Engineer: A threonine, the middle one of three in a row along a strand, marks the site on our target, a bacterial DUF1667 domain-containing protein.

The target sequence is: MNEAKTLTCIVCPIGCTIDIKKENNGFMINGNKCKRGEKYAIEELTAPKRIVTTTVKVNNSVHPVVSVKTSEPVPKEKIFDIMEVISNTEVTAPVKIGDIIVKDILDTGVDIVATRNAKEI

The starting minibinder, 67 residues long, is: GPKVDFFLKVLDEMGISKDIQKKLKKIFLFNYKMNPKSIELIKSKETMSHFIENRIKYQLDLPPYHQ

Modelled complex:
């Protein structure tokens, strides 16, 4: 929800509980102890991003699937479309960790990369 | 369903805390909803364990579960 949120700040060991709400002239932020916590809270409220992990079907391997992840966090609102692309993707062994499975998915500048090996039969 | 039951059984055997199991179940169900063909191919304990470890490492942003 973009208007108000309660967060735990992850930028330092203190782990501040931050309440943030969008106002007409900016943000109302409470609970942060530093400027970095303020920035974190604003970004989480306005532009949340996430790493996505899933599996992809593998052909020509004893392994039926290979685990994959996004190379960088992607916008939260794109996750459903990203999962749809991945769900229709297959790969053929061999697959090595770090291999790009889908390049620049949905024009995000982010790749889908393998996080496990899959040897060929 | 049977795939969810298999997932939960492997979670228990791995000794993962109940709090982490709850988070992993949400991730598994999302993956099953959005990518069912891939999830249905997971049939062995070894493959399911690797699925779980990958989510712990990359999606929960936690160290490996046995460290």
């Amino acid at each position: 929800m973009n208007e108000a949120k309660t967060l735990t700040c992850i930028v330092c060991p203190i782990g501040c509980t931050i309440d943030i709400k969008k106002e007409n002239n900016g943000f109302m932020i409470n609970g942060n102890k530093c400027k970095r916590g303020e920035k974190y809270a604003i970004e989480e409220l306005t532009a949340p991003k996430r790493i996505v992990t899933t599996t992809v079907k593998v052909n020509n391997s004893v392994h039926p699937v290979v685990s994959v992840k996004t190379s960088e966090p992607v916008p939260k609102e794109k996750i459903f479309d990203i999962m749809e692309v991945i769900s229709n993707t297959e790969v053929t062994a061999p697959v090595k960790i770090g291999d790009i499975i889908v390049k620049d998915i949905l024009d995000t500048g982010v790749d889908i990369v393998a996080t496990r090996n899959a040897k060929e039969i | 369903g049977p795939k969810v039951d298999f997932f939960l059984k492997v979670l228990d055997e791995m000794g993962i805390s109940k709090d982490i199991q709850k988070k992993l179940k949400k991730i598994f169900l999302f993956n099953y909803k959005m990518n069912p063909k891939s999830i249905e191919l997971i049939k062995s304990k070894e493959t399911m364990s690797h699925f779980i470890e990958n989510r712990i490492k990359y999606q929960l942003d936690l160290p490996p579960y046995h460290q």

How do they meet?

Analyst: That threonine is target T55, and binder N31, N35 and S38 hydrogen-bond along its strand. Binder F30 and M34 cover a hydrophobic patch around target F80, while helix 4 reaches target K69, T115 and R116. All structures and outcomes here are computed, not measured.

Engineer: Binder F51, in helix 4, only grazes target T55. Is the predicted effect of F51L on affinity positive, negative or null?

Analyst: Positive, so this variant becomes the parent sequence, the one we build on. Leucine also only grazes target T55, but binder I42 now meets target V65, and binder E46 forms a salt bridge with target R116. The smaller side chain may let its neighbours settle closer.

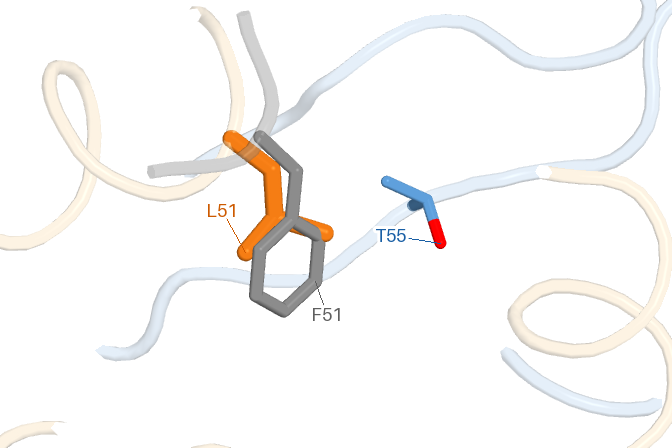
F51L beside target T55, with the old side chain gray, the new one orange and the target blue. Throughout, dashed lines are the polar contacts of just the one model drawn; the text counts only contacts that most of the models share.

Engineer: Does E46D, which shortens that partner of target R116, tend to improve or spoil binding?

Analyst: It seems to do neither in the predictions, and the parent sequence stays. Aspartate keeps the salt bridge, suggesting that either acid can reach.

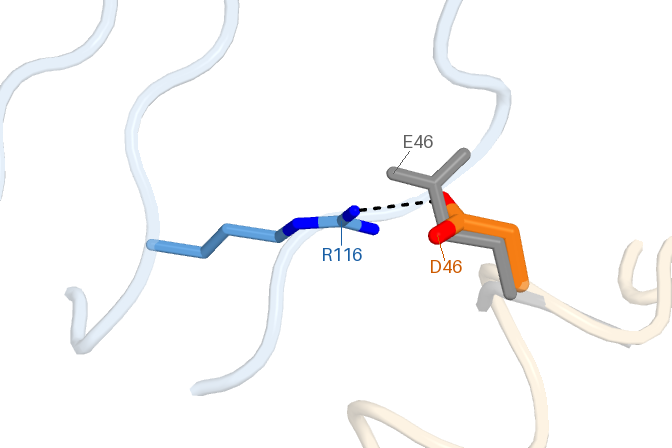
E46D with target R116.

Engineer: Binder L41 and I42 rest on target V65, with L41 also against target K57. Binder H50 and N54 contact target S67, T115 and R116 between them. Estimate whether L41V/I42E/H50Q/N54Q improves, impairs or maintains binding.

Analyst: It likely impairs it severely. No reliable bound arrangement emerges, so there are no new contacts to read. A charge beside a valine could be costly, but no single mutation can be blamed.

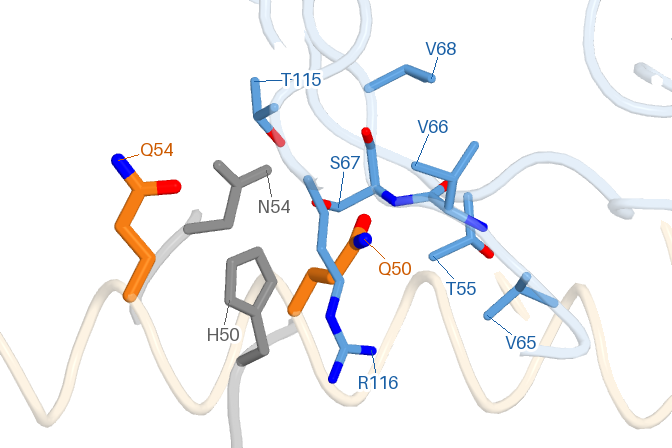
N54Q and H50Q overlaid on the parent's pose, near target S67, T115 and R116.

Engineer: Summarise the binding consequence of I42Y alone, at the loop residue against target V65.

Analyst: Reduced predicted binding. Tyrosine keeps that contact and hydrogen-bonds to target T55, but binder R55 loses its bond to target T53, and binder N54 its packing on target T115. The ring may be bulky enough to disturb helix 4.

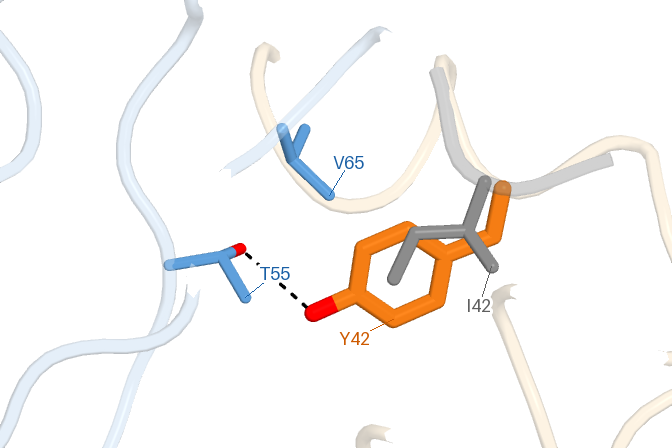
I42Y with target T55 and V65.

Engineer: Binder N54, in helix 4, lies against target S67 and hydrogen-bonds to target T115. Is N54D positive, negative or null for affinity?

Analyst: Positive, as modelled, and it joins the parent sequence. Aspartate hydrogen-bonds to target S67 and forms a salt bridge with target R116, which also pairs with binder E53 in place of E46. Adding charge without adding bulk probably suits the space beside this arginine.

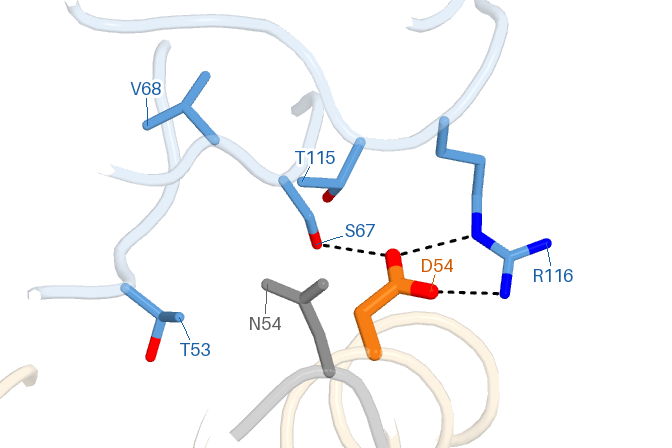
N54D among target S67, T115 and R116.

Engineer: Binder D54 and H50 both contact target R116, binder I39 skims target T55, and binder P63 sits against target I10 and R50. Would I39H/H50D/D54Y/P63Y improve or spoil binding?

Analyst: It is predicted to spoil it badly. Binder D50 pairs with target R116 and binder H39 bonds to target T55, but the salt bridges from binder positions 53 and 54 disappear, and Y63 makes little contact. Those losses may outweigh the gains, though the mutations cannot be separated.

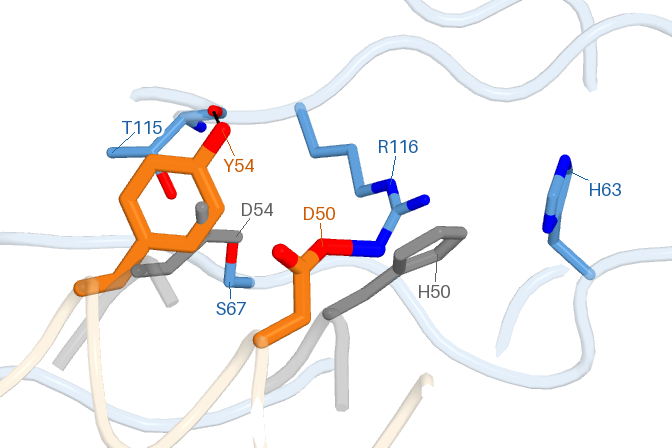
D54Y and H50D with target H63, S67, T115 and R116.

Engineer: What is your estimate for P63G alone, replacing that loop proline beside target I10 and R50?

Analyst: It likely impairs binding. Glycine holds no lasting contact, and two hydrogen bonds go, from binder Q59 to the target I51 backbone and from the binder P64 backbone to target R50. Proline's rigidity plausibly keeps this loop in place.

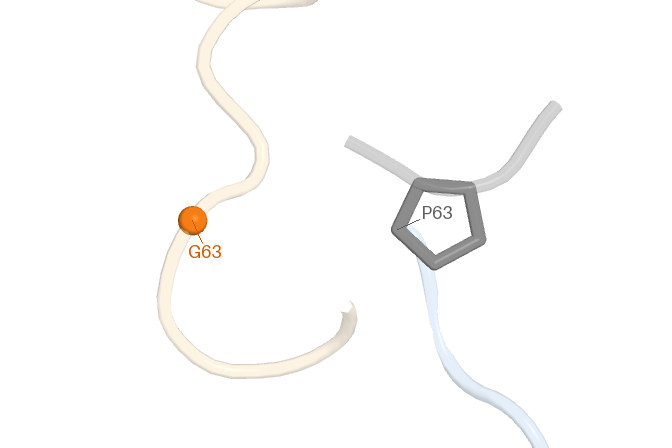
P63G with the old binder overlaid on the new pose, and no target residue near enough to draw.

Engineer: Binder P64 supplies that backbone bond to target R50. Sum up what P64I does.

Analyst: Binding is predicted to fall. Isoleucine finds no steady partner, binder P63 stops packing against target R50, and binder Q59 again loses its bond to target I51. This proline too may matter mainly for the loop's shape.

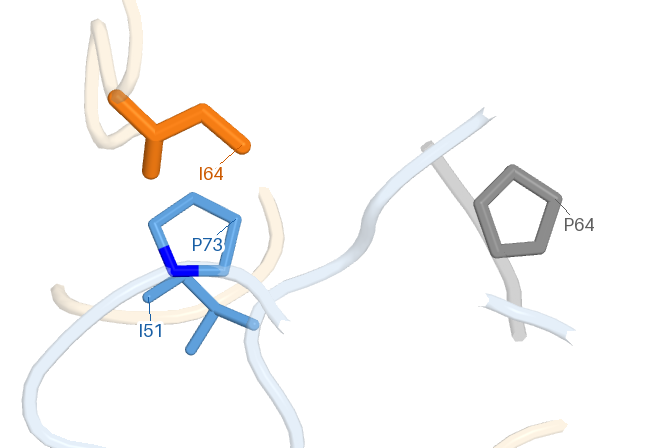
P64I with target I51 and P73, the old binder overlaid on the new pose.

Engineer: Binder S38 hydrogen-bonds to target T55, while binder I42, L62 and Y65 lie against target V65, I51 and I79 respectively. Is S38A/I42V/L62F/Y65L positive, negative or null?

Analyst: About null for predicted affinity, so it is not kept. Binder A38, V42 and F62 keep their partners, although alanine loses the serine's hydrogen bonds, and L65 has no stable contact. The mutations may each be mild, or their effects may cancel.

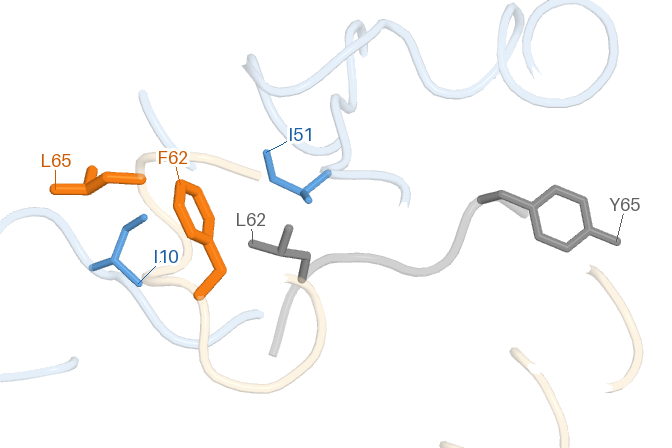
Y65L and L62F with target I10 and I51, the old binder overlaid on the new pose.

Engineer: Does Y65Q, at the same loop tyrosine on target I79, tend to help or spoil binding?

Analyst: It tends to spoil it in the model. Glutamine meets target P13 instead, while binder R55 lets go of target T54 and binder Q59 loses its bond to target I51. The leucine variant also gives up target I79, without a net penalty, so these indirect losses may matter more.

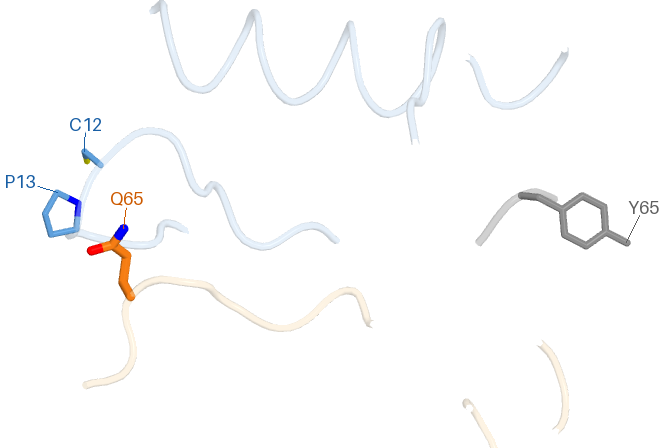
Y65Q with target C12 and P13, the old binder overlaid on the new pose.

Engineer: Binder L41, in helix 3, sits against target K57 and V65. Would you expect L41Y to improve, impair or maintain binding?

Analyst: I would expect it to impair binding. Tyrosine keeps both partners and adds target P64, so the contacts do not explain the result. Touching more of the target need not mean fitting it better.

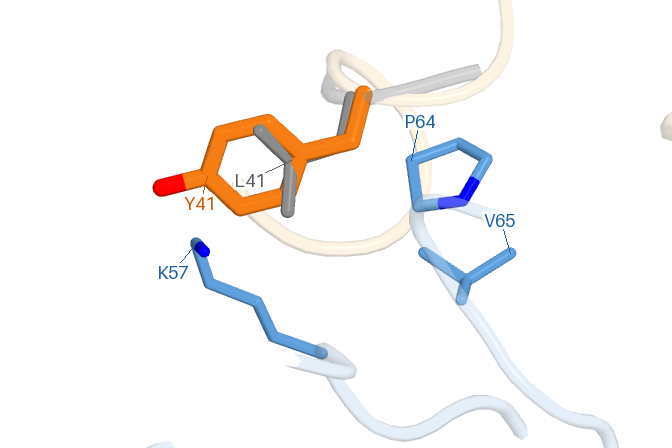
L41Y with target K57, P64 and V65.

Engineer: Binder N31 bonds to target T53 and T54, binder D54 to target S67 and R116, and binder P64 to target R50. Binder Y58 leans on target K69 and T115. Summarise the consequence of N31W/D54Q/Y58N/P64D.

Analyst: Greatly reduced predicted binding. The binder shifts, and although W31 still bonds to the target T53 backbone, binder N35 and S38 each lose a hydrogen bond to the strand. Binder Q54 has no salt bridge. Bulk at the strand and the lost charge are both plausible causes, neither isolated.

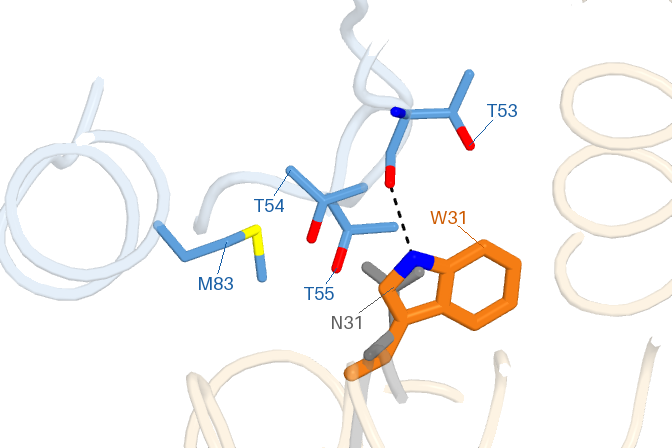
N31W with target T53, T54, T55 and M83.

Engineer: Binder T47 touches target P64, binder R55 target T53 and T54, binder Y58 target K69 and T115, and binder L62 target I51. Is the effect of T47D/R55M/Y58E/L62N positive, negative or null?

Analyst: Positive for computed affinity, and all four enter the parent sequence. Binder D47 hydrogen-bonds to target H63, and binder E58 forms a salt bridge with target K69 while lying against target I51 and T53. Binder M55 and N62 make little contact, but binder L51 now packs against target T54 and T55. Better charge matching with this basic surface may contribute, though the credit belongs to the group.

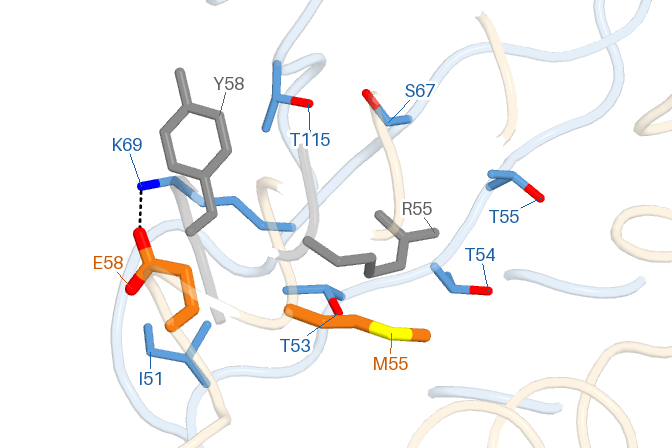
Y58E and R55M with target I51, T53, T54 and K69.

Engineer: Binder E46 now only brushes target H63. Does E46Y tend to improve or spoil binding?

Analyst: It is predicted to spoil it severely, leaving no dependable placement on the target. The sparse contacts of E46 do not explain that. Since aspartate is tolerated in an earlier parent sequence, either lost charge or added bulk could be responsible.

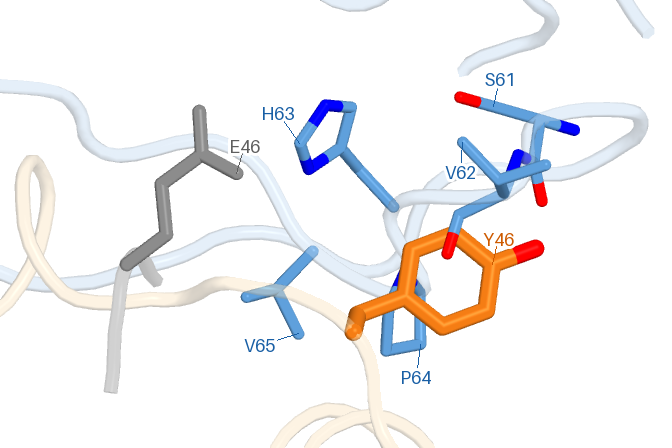
E46Y overlaid on the parent's pose, near target H63, P64 and V65.

Engineer: Take F30L/S38A/E46A/E58N. Binder F30 covers target I79 and F80, binder S38 bonds to target T55 and V56, binder E46 skims target H63, and binder E58 pairs with target K69. What is your estimate?

Analyst: It likely impairs binding greatly. Binder L30 still reaches target F80, but A38 loses the serine's hydrogen bonds, A46 holds no contact, and N58 touches target K69 without a salt bridge. S38A also appears in a neutral variant, so removing two acids may matter more, but that is unresolved.

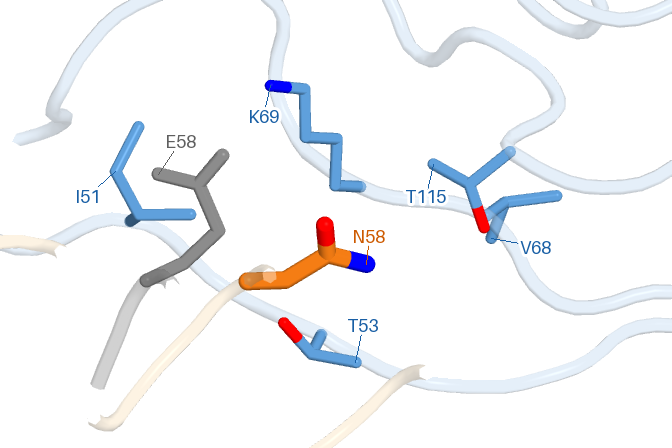
E58N with target I51, T53 and K69.

Engineer: Binder N31 and S38 bond to the target strand, binder D54 to target T115 and R116, and the binder P63 backbone to target R50. How would you summarise N31A/S38H/D54K/P63N?

Analyst: Much weaker modelled binding. Binder A31 and H38 make no hydrogen bonds to the strand, although histidine lies along it, and N63 has no steady partner. Binder K54 puts a positive charge near target R116, which now pairs with binder E46 and D47. Any of these changes could contribute.

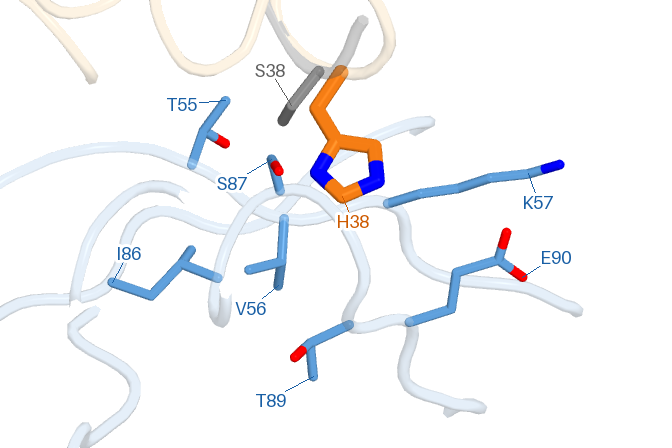
S38H with target T55, V56, K57 and S87.

Engineer: Binder S38, in helix 3, bonds to the backbone of target T55 and V56 and to the T55 side chain. Is S38V alone positive, negative or null?

Analyst: Strongly negative in the prediction, with no trustworthy pose. Valine lacks the hydroxyl, but so does alanine, which is tolerated in one combination. A branched side chain may be too large this close to the strand.

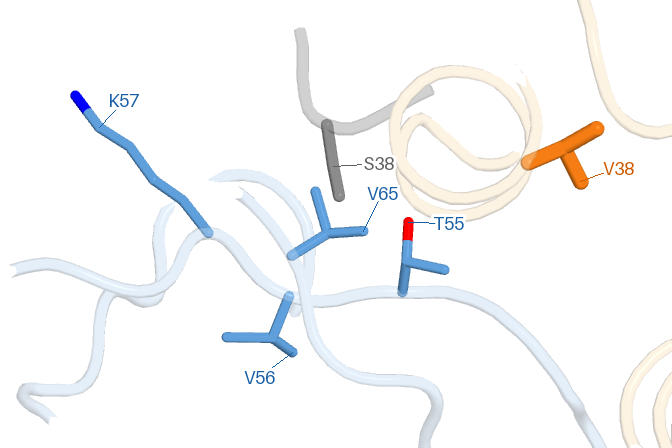
S38V overlaid on the parent's pose, with target T55, V56, K57 and V65.

Engineer: Binder K37, also in helix 3, lightly touches target S87 and N88. Does K37P tend to improve or spoil binding?

Analyst: It is predicted to do neither, and is not kept. Proline just grazes target S87. The position seems peripheral, and proline is often accommodated near the start of a helix.

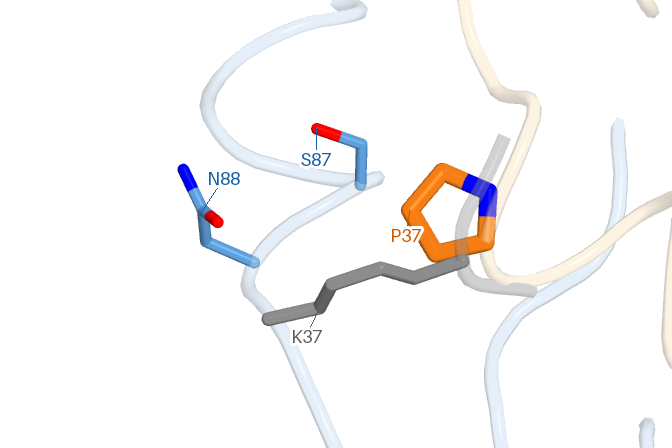
K37P with target S87 and N88.

Engineer: Where does that leave the design?

Analyst: The best overall carries T47D/F51L/N54D/R55M/Y58E/L62N. It is predicted to bind far better than the start, with a confidently modelled interface.

Its sequence is: GPKVDFFLKVLDEMGISKDIQKKLKKIFLFNYKMNPKSIELIKSKEDMSHLIEDMIKEQLDNPPYHQ

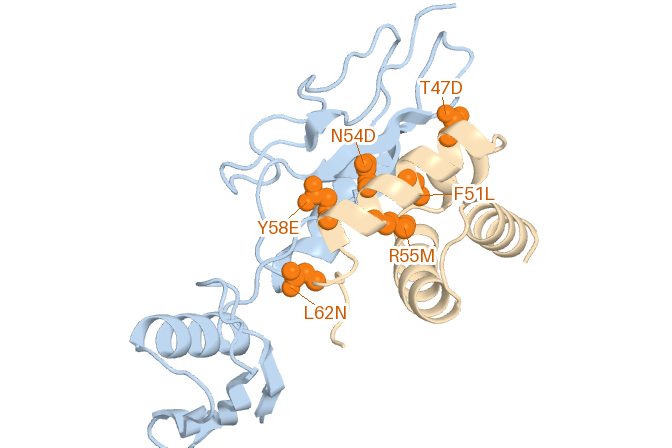
The final complex, with the target pale blue, the binder pale orange and side chains that differ from the start as orange spheres.

Engineer: What does this target want from a binder?

Analyst: The predictions favor compact polar side chains along the threonine strand, namely binder N31, N35 and S38, supported by Q59. Hydrophobic residues flank them: binder F30 and M34 around target F80, and binder L41 and I42 on target V65. At binder position 51, leucine is preferred to phenylalanine.

They also favor an acidic helix 4. The clearest case is binder D54, which joins E53 at target R116. Binder D47 at target H63 and binder E58 at target K69 fit that pattern, but succeed only as part of a group.

They argue against tyrosine at binder positions 41, 42 and 46, valine at 38, glutamine at 65, and giving up the prolines at 63 and 64, which appear to hold the loop beside target R50.